Student: The target is a RICIN domain-containing protein from Actinomycetes: MGLYEGEPNLIVNRLNGSRLTVQGGRCFDGALICSVRYATYDNYPQRWTTRKIGEEDEWTVGHVEITQGGKTFRLDVGSDEPKISPASQPLLKEPDDSDRQKWCFRSDWSGGGTHLVNIAPYLNRAAGLGLRDDFGLEWTEAALVRNFSTTEQLWYFTATYRDSIPN

The starting minibinder is: MAKYESKDVTLEDLPPEVRKVAEEIIKLAEANDTEDSPGNILPIQFRGNPNVALNYDLKTGKLKKYVRIKQ

Predicted complex (target, then binder):
């Protein structure tokens, strides 16, 4: 299973192997998004379905969705004018037609074998999805960072758990 | 590992604006708790205040506040 095939996948950060995850384990309108390394969180909502809706230049445009309890939610940038900032944590929303729920994917085949993806909000492609400093707690906040396609801004999609840190 | 201070608090200990947001998040999490929902700890963070976080235990109702220590 791979990107854009409709099957749920982990979205794993290239820098530290953390997986994009719904904070607190409950999906609801406004739930925040983090990235977690520890195996304790392997049963949290972190299996995402990407749905392609178009292409613009080098970017594939799509929705990023997750289902819990029979209800589907979408990754949302949280602002109609998203900016690189400490307050830029993405969140879940019920599906809508807004551009806030559109995400852009650009492939990066560096290293030859792993399909790495730069992920950016449709509304501001200079702002890549990355990681903010963690609190020293068991998760790292997802955030918008300046999009240089550095390792913390590259993600890969996989069905299997790898590189999880044991408790 | 980032440094933080933590202490046990109650909702009543929080500034009113923070308490209101925390209560809304807790209510939403409880209303959306399902048989599929993992764990008991609900982390609460505040967009616009990256230095403060809460952990709320959904089973016990206990609340812990974390404040980031800047260097």
């Amino acid at each position: 299973m791979g990107l854009y095939e409709g099957e749920p996948n982990l979205i794993v950060n290239r820098l530290n192997g953390s997986r994009l995850t719904v904070q607190g384990g409950r999906c609801f309108d406004g739930a925040l998004i983090c990235s977690v390394r520890y195996a304790t969180y392997d049963n949290y909502p972190q299996r995402w379905t990407t749905r392609k809706i178009g292409e613009e230049d080098e970017w594939t445009v799509g929705h990023v969705e997750i289902t819990q309890g029979g209800k589907t939610f979408r990754l949302d940038v949280g602002s109609d004018e998203p900016k690189i900032s400490p307050a830029s944590q993405p969140l879940l929303k019920e599906p809508d037609d807004s551009d806030r729920q559109k995400w852009c994917f650009r492939s990066d085949w560096s290293g030859g074998g792993t399909h790495l993806v730069n992920i950016a909000p449709y509304l501001n492609r200079a702002a890549g999805l990355g990681l903010r400093d963690d609190f020293g707690l068991e998760w790292t906040e997802a955030a918008l960072v300046r999009n240089f396609s550095t390792t913390e801004q590259l993600w890969y999609f996989t069905a299997t758990y790898r590189d999880s840190i044991p408790n | 590992m980032a440094k933080y201070e933590s202490k046990d608090v109650t909702l009543e200990d929080l500034p009113p604006e923070v308490r209101k947001v925390a209560e809304e998040i807790i209510k939403l999490a409880e209303a959306n708790d399902t048989e599929d929902s993992p764990g008991n700890i609900l982390p609460i963070q505040f967009r616009g205040n990256p230095n403060v976080a809460l952990n709320y235990d959904l089973k016990t109702g206990k609340l812990k506040k974390y404040v980031r220590i800047k260097q």

Tutor: Every structure and change in binding we discuss is computed, not measured.

Student: How would you characterise binding with asparagine in place of the binder's Leu28, glutamine in place of Asp33, leucine in place of Asn55 and phenylalanine in place of Arg68?

Tutor: Predicted binding suffers, so the starting design remains our template. There, Leu28 rests against target Phe28, Asp33 forms a salt bridge with target Arg26, and Arg68 hydrogen-bonds to the backbone of target Asp134. The mutant cannot be placed reliably, and no single mutation can be blamed.

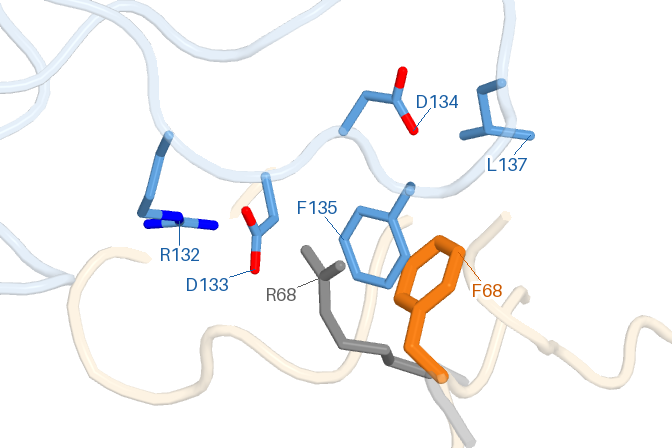
Phenylalanine (new, orange) in place of Arg68 (old, gray), overlaid on the template's pose with target Asp134 and Phe135 (blue). These views use one predicted model apiece and draw its polar contacts as dashes; a bond that most other predictions lack is treated as absent in the text.

Student: Does leucine in place of Pro38 cost us any binding?

Tutor: Yes, binding is predicted to weaken. This loop proline nestles against target Gly25, Asn43 and Tyr44, and its backbone bonds to target Arg26. Branched leucine may fit poorly there, though no dependable pose emerges to show it.

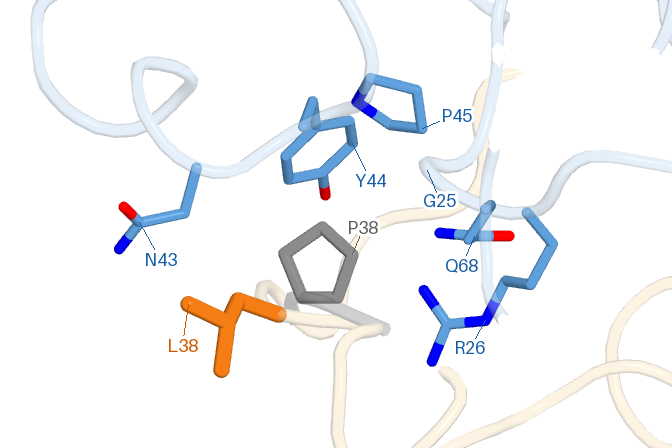
Leucine in place of Pro38, with target Gly25, Arg26, Asn43 and Tyr44.

Student: Which way does tyrosine in place of Ala29 shift affinity?

Tutor: Upward, by prediction, and this becomes the template. Alanine, on the first helix, only grazes target Arg26 and Phe28. Tyrosine lies against the target's Gln23, Gly24 and Phe28 and hydrogen-bonds to its backbone at Gln23 and Leu32. The ring probably fills empty space while the hydroxyl anchors it.

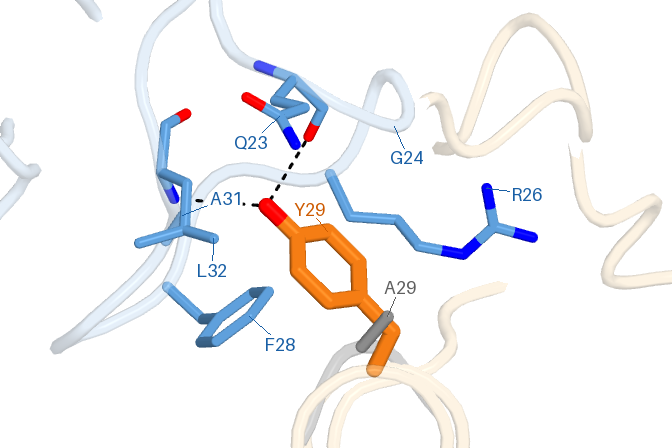
Tyrosine in place of Ala29, the old binder overlaid on the new pose, with target Gln23, Phe28 and Leu32.

Student: What is the effect of asparagine in place of Ser37, glutamate in place of Gln45, alanine in place of Arg47 and aspartate in place of Leu58?

Tutor: Strongly unfavourable in the prediction, with no trustworthy pose. In the template, Ser37 and Leu58 touch target Arg26, while Gln45 meets target Trp139 and Glu141. A glutamate beside Glu141 could be repelled, but the four mutations cannot be separated.

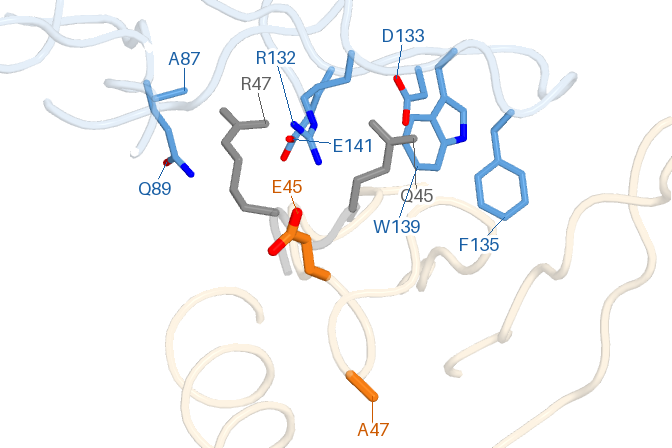
Glutamate in place of Gln45 and alanine in place of Arg47, overlaid on the template's pose with target Arg132, Trp139 and Glu141.

Student: Is there a price for glutamate in place of Pro38?

Tutor: No, modelled binding holds, and the template stays. Glutamate trades proline's contacts for a backbone hydrogen bond with target Gly25 and contact with target Pro45, which may compensate.

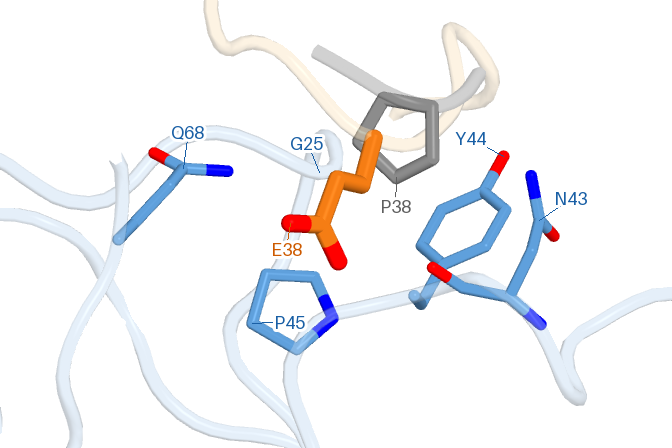
Glutamate in place of Pro38, with target Gly25 and Pro45.

Student: Where does proline in place of Asn32 send affinity?

Tutor: Predicted affinity drops steeply. Asn32 sits on the first helix against target Phe28. Proline lacks the amide hydrogen that helices rely on, so it may distort this segment, although the mutant's placement is uncertain.

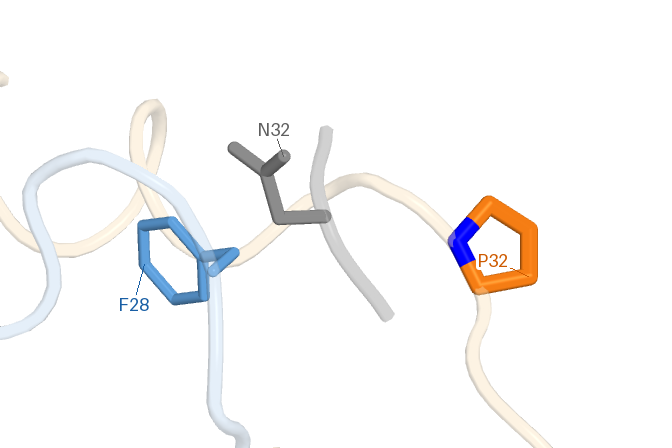
Proline in place of Asn32, overlaid on the template's pose with target Phe28.

Student: How does binding respond to glutamate in place of Arg47?

Tutor: It is predicted to be about unaltered, so we keep the template. This loop arginine touches target Gln89 and lies close to the like charge of target Arg132. Glutamate instead meets target Pro86 and Ala87. Removing that repulsion apparently does not ensure a gain.

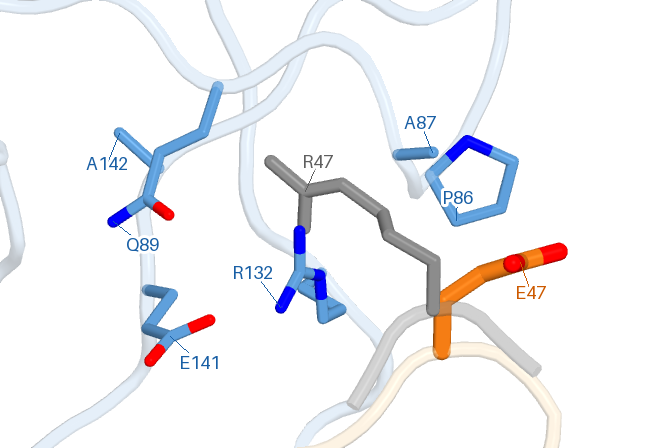
Glutamate in place of Arg47, with target Pro86, Ala87 and Arg132.

Student: Do we lose anything with histidine in place of Leu28 and glutamine in place of Gly39?

Tutor: Yes, a great deal of predicted binding, and no convincing pose remains. Leu28 offers target Phe28 a nonpolar surface, and Gly39 bonds through its backbone to target Arg26. Either added polarity or a less flexible loop could be responsible.

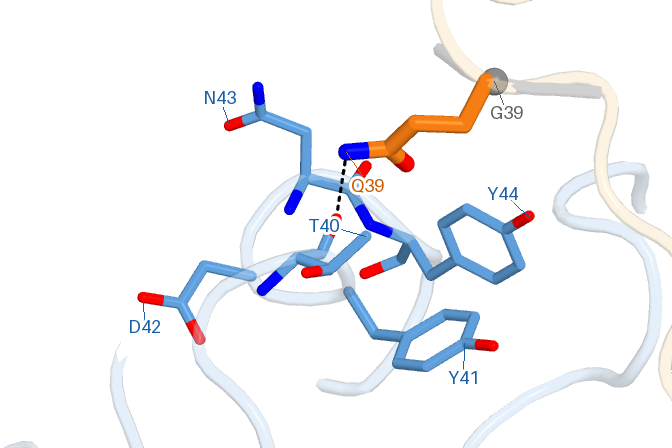
Glutamine in place of Gly39, with target Tyr41, Asn43 and Tyr44.

Student: Predict the shift with lysine in place of Leu54 and alanine in place of Asn55.

Tutor: Affinity is expected to fall sharply. On the third strand, alanine still touches target Trp139 but loses asparagine's hydrogen bonds to it and to target Glu138. Lysine finds no lasting partner and might unsettle the fold. The binder shifts, and Asp33 loses its salt bridge with target Arg26.

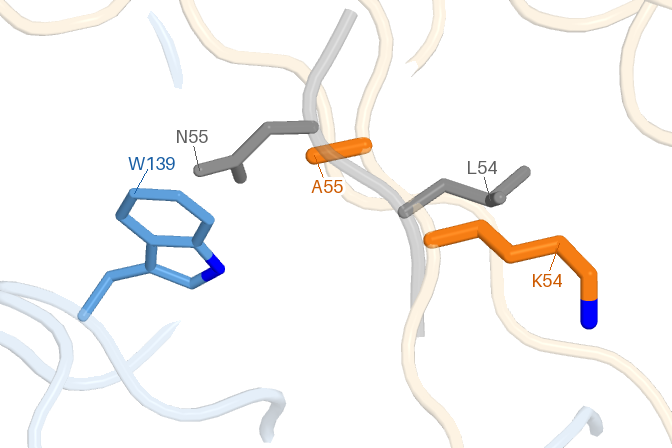
Lysine in place of Leu54 and alanine in place of Asn55, the old binder overlaid on the new pose, with target Trp139.

Student: Characterise the mutant with asparagine in place of Leu42, alanine in place of Val52, phenylalanine in place of Leu54 and arginine in place of Leu58.

Tutor: Unfavourable: computed binding suffers. Position 42 lets go of target Gln23, position 58 leaves target Arg26, and Asp33's salt bridge breaks again. Positions 52 and 54 have little contact to lose. Repulsion between the two arginines is one possible contributor.

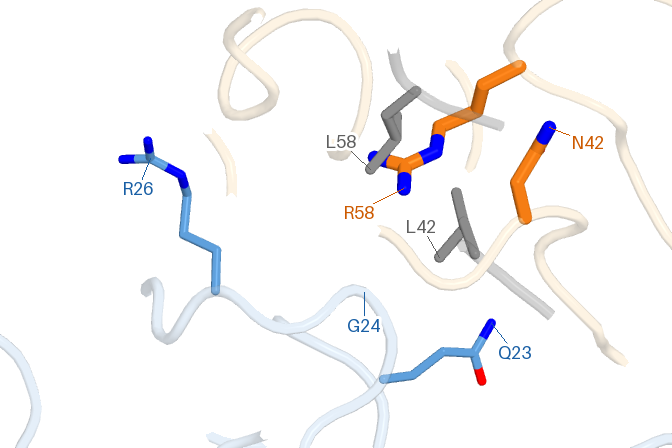
Asparagine in place of Leu42 and arginine in place of Leu58, with target Gln23 and Arg26.

Student: Does histidine in place of Tyr29, with serine in place of Asn55, cost anything?

Tutor: No, it gains predicted binding, and both carry forward. Histidine keeps a ring against target Phe28 and the bond to target Gln23, losing the one to Leu32. Serine touches target Trp139 without asparagine's hydrogen bonds. Those losses hardly explain a gain, though binder Tyr4 newly meets target Phe135 and Gly136.

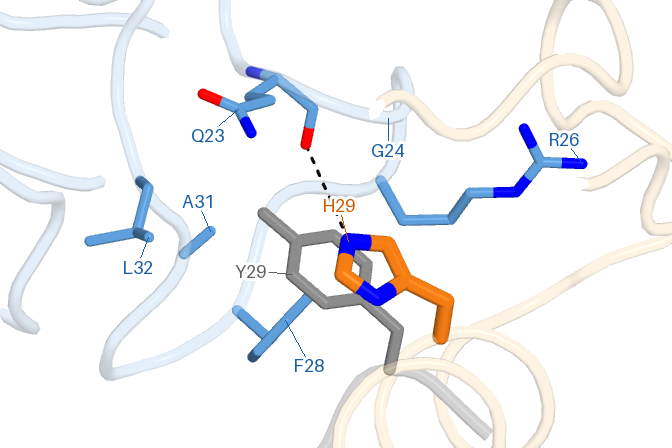
Histidine in place of Tyr29, with target Gln23, Phe28 and Leu32.

Student: Which way does affinity move with arginine in place of Lys3 and serine in place of Asn40?

Tutor: Modelled affinity rises, giving a new template. Position 3 still leans on target Phe135, and position 40 still skims target Arg26 and Tyr44, so neither offers an explanation. Elsewhere, binder Arg68 swaps its bond to target Asp134 for a salt bridge with target Asp133, which may help.

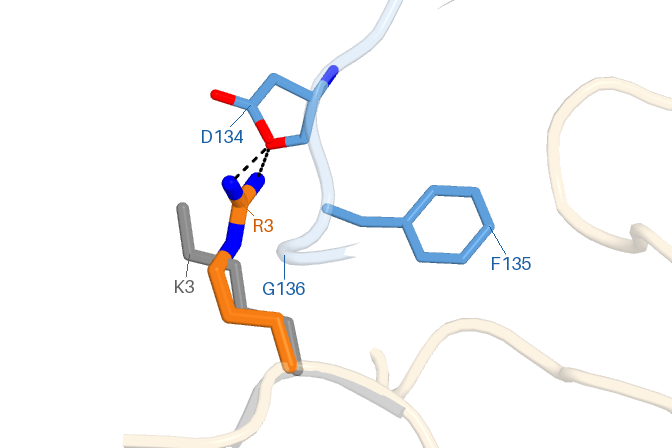
Arginine in place of Lys3, with target Asp134 and Phe135.

Student: What do tyrosine in place of His29 and asparagine in place of Arg68 do to binding?

Tutor: They weaken it in the prediction. Tyrosine regains its bonds to the target backbone at Gln23 and Leu32. On the fourth strand, neutral asparagine keeps contact with target Phe135 but forfeits the salt bridge with target Asp133, perhaps outweighing those bonds.

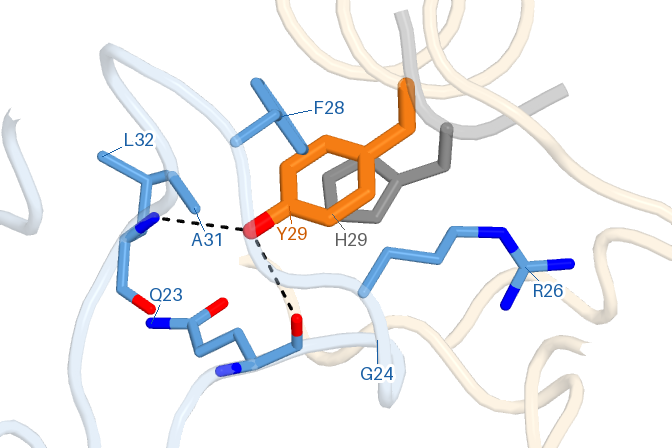
Tyrosine in place of His29, with target Gln23 and Leu32.

Student: Is any binding lost with aspartate in place of Thr34 and asparagine in place of Arg68?

Tutor: Yes, the predicted loss is large. The bridge to target Asp133 goes again, binder Arg3 leaves target Phe135, and binder His29 leaves target Gly24. Neither residue at loop position 34 consistently touches the target, so the size of the drop is hard to explain.

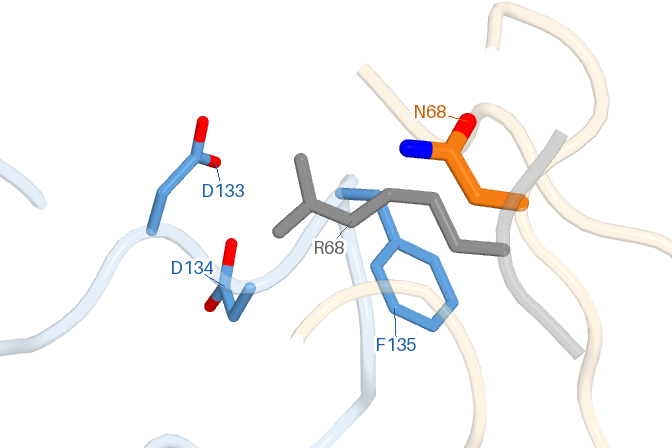
Asparagine in place of Arg68, with target Asp133 and Phe135.

Student: Predict the direction for tyrosine in place of His29, asparagine in place of Ser40, alanine in place of Arg47 and asparagine in place of Arg68.

Tutor: Upward: computed affinity rises, and all four enter the template. Tyr29 bonds to the target backbone again, and Asn40 now hydrogen-bonds to target Arg26 and, through its backbone, to target Tyr44. Where Arg47 only brushes target Gln89, alanine settles against nonpolar target Pro86 and Ala87. The mutations at 29 and 68 fare worse as a pair, so the difference lies with 40, 47 or both.

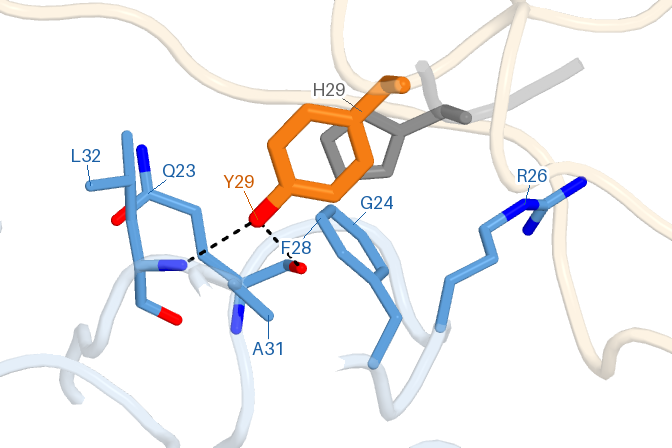
Tyrosine in place of His29, with target Gln23, Arg26, Phe28 and Leu32.

Student: How would you describe the effect of phenylalanine in place of Arg3 and alanine in place of Ser37?

Tutor: Neutral: predicted binding is about the same, and the template stands. Phenylalanine exchanges packing against target Phe135 for a backbone hydrogen bond with it. Alanine still touches target Arg26, suggesting serine's hydroxyl is dispensable here.

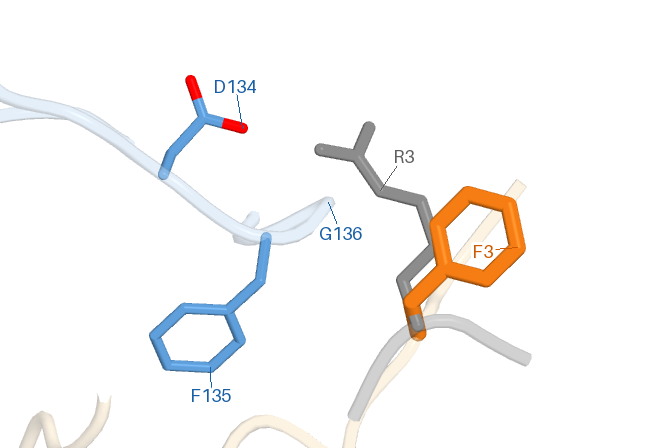
Phenylalanine in place of Arg3, with target Phe135.

Student: Do glutamate in place of Pro38 and aspartate in place of Gly39 cost us anything?

Tutor: Yes, modelled binding falls heavily. Position 38 loses its hold on target Arg26 and Asn43, although Asp39 keeps the backbone bond to Arg26 and reaches target Asn43 and Tyr44. Glutamate alone is tolerated in an earlier template, so losing glycine or pairing two acids may be the trouble.

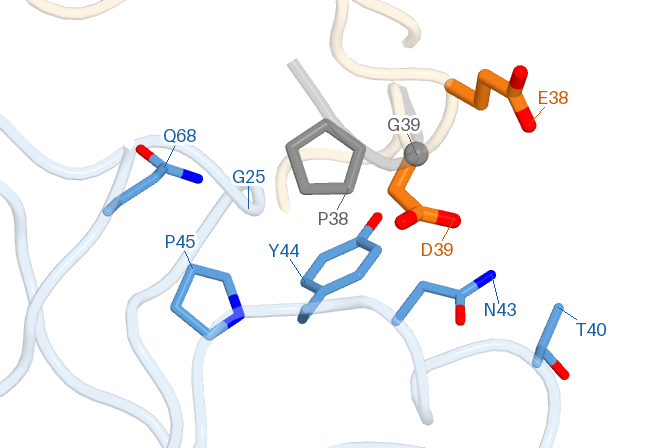
Glutamate in place of Pro38 and aspartate in place of Gly39, with target Asn43 and Tyr44.

Student: Which design comes out best overall?

Tutor: The current template, predicted to bind far better than the start, with a confidently modelled interface. It has arginine in place of Lys3, tyrosine in place of Ala29, alanine in place of Arg47, serine in place of Asn55 and asparagine in place of Arg68: MARYESKDVTLEDLPPEVRKVAEEIIKLYEANDTEDSPGNILPIQFAGNPNVALSYDLKTGKLKKYVNIKQ

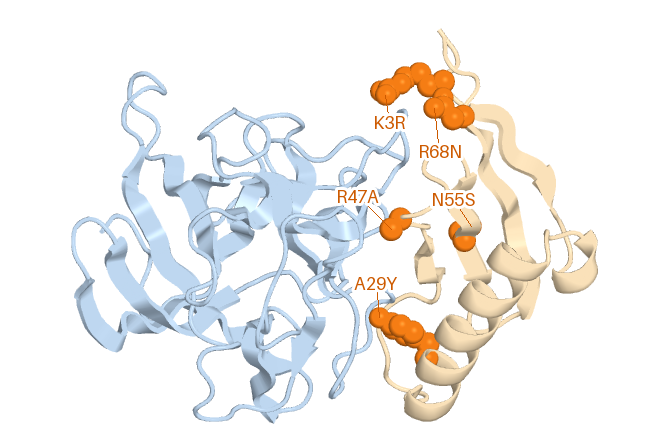
The final complex, with the target pale blue, the binder pale orange and side chains that differ from the start as orange spheres.

Student: So what does this target want from a binder?

Tutor: The predictions favour an aromatic ring that can hydrogen-bond at binder position 29, beside target Gln23 and Phe28. Tyrosine there is the only gain traced to a single mutation, though histidine also serves. They favour keeping Leu28 and Asn32 against target Phe28, and surrounding target Arg26 with acidic Asp33, nonpolar Leu58 and the backbone of Pro38 and Gly39.

Binder Tyr4, Pro43, Gln45 and Tyr66 cover the target's stretch from Phe135 to Glu141, although their individual worth is untested. Small side chains at 47 and 55 and asparagine at 68 have support only in combinations.

The predictions argue against proline at helix position 32 and leucine at 38. More tentatively, because those mutations come in groups, they discourage replacing Gly39, Leu28 or Leu54, putting a charge at 58, or placing an acid beside target Glu141.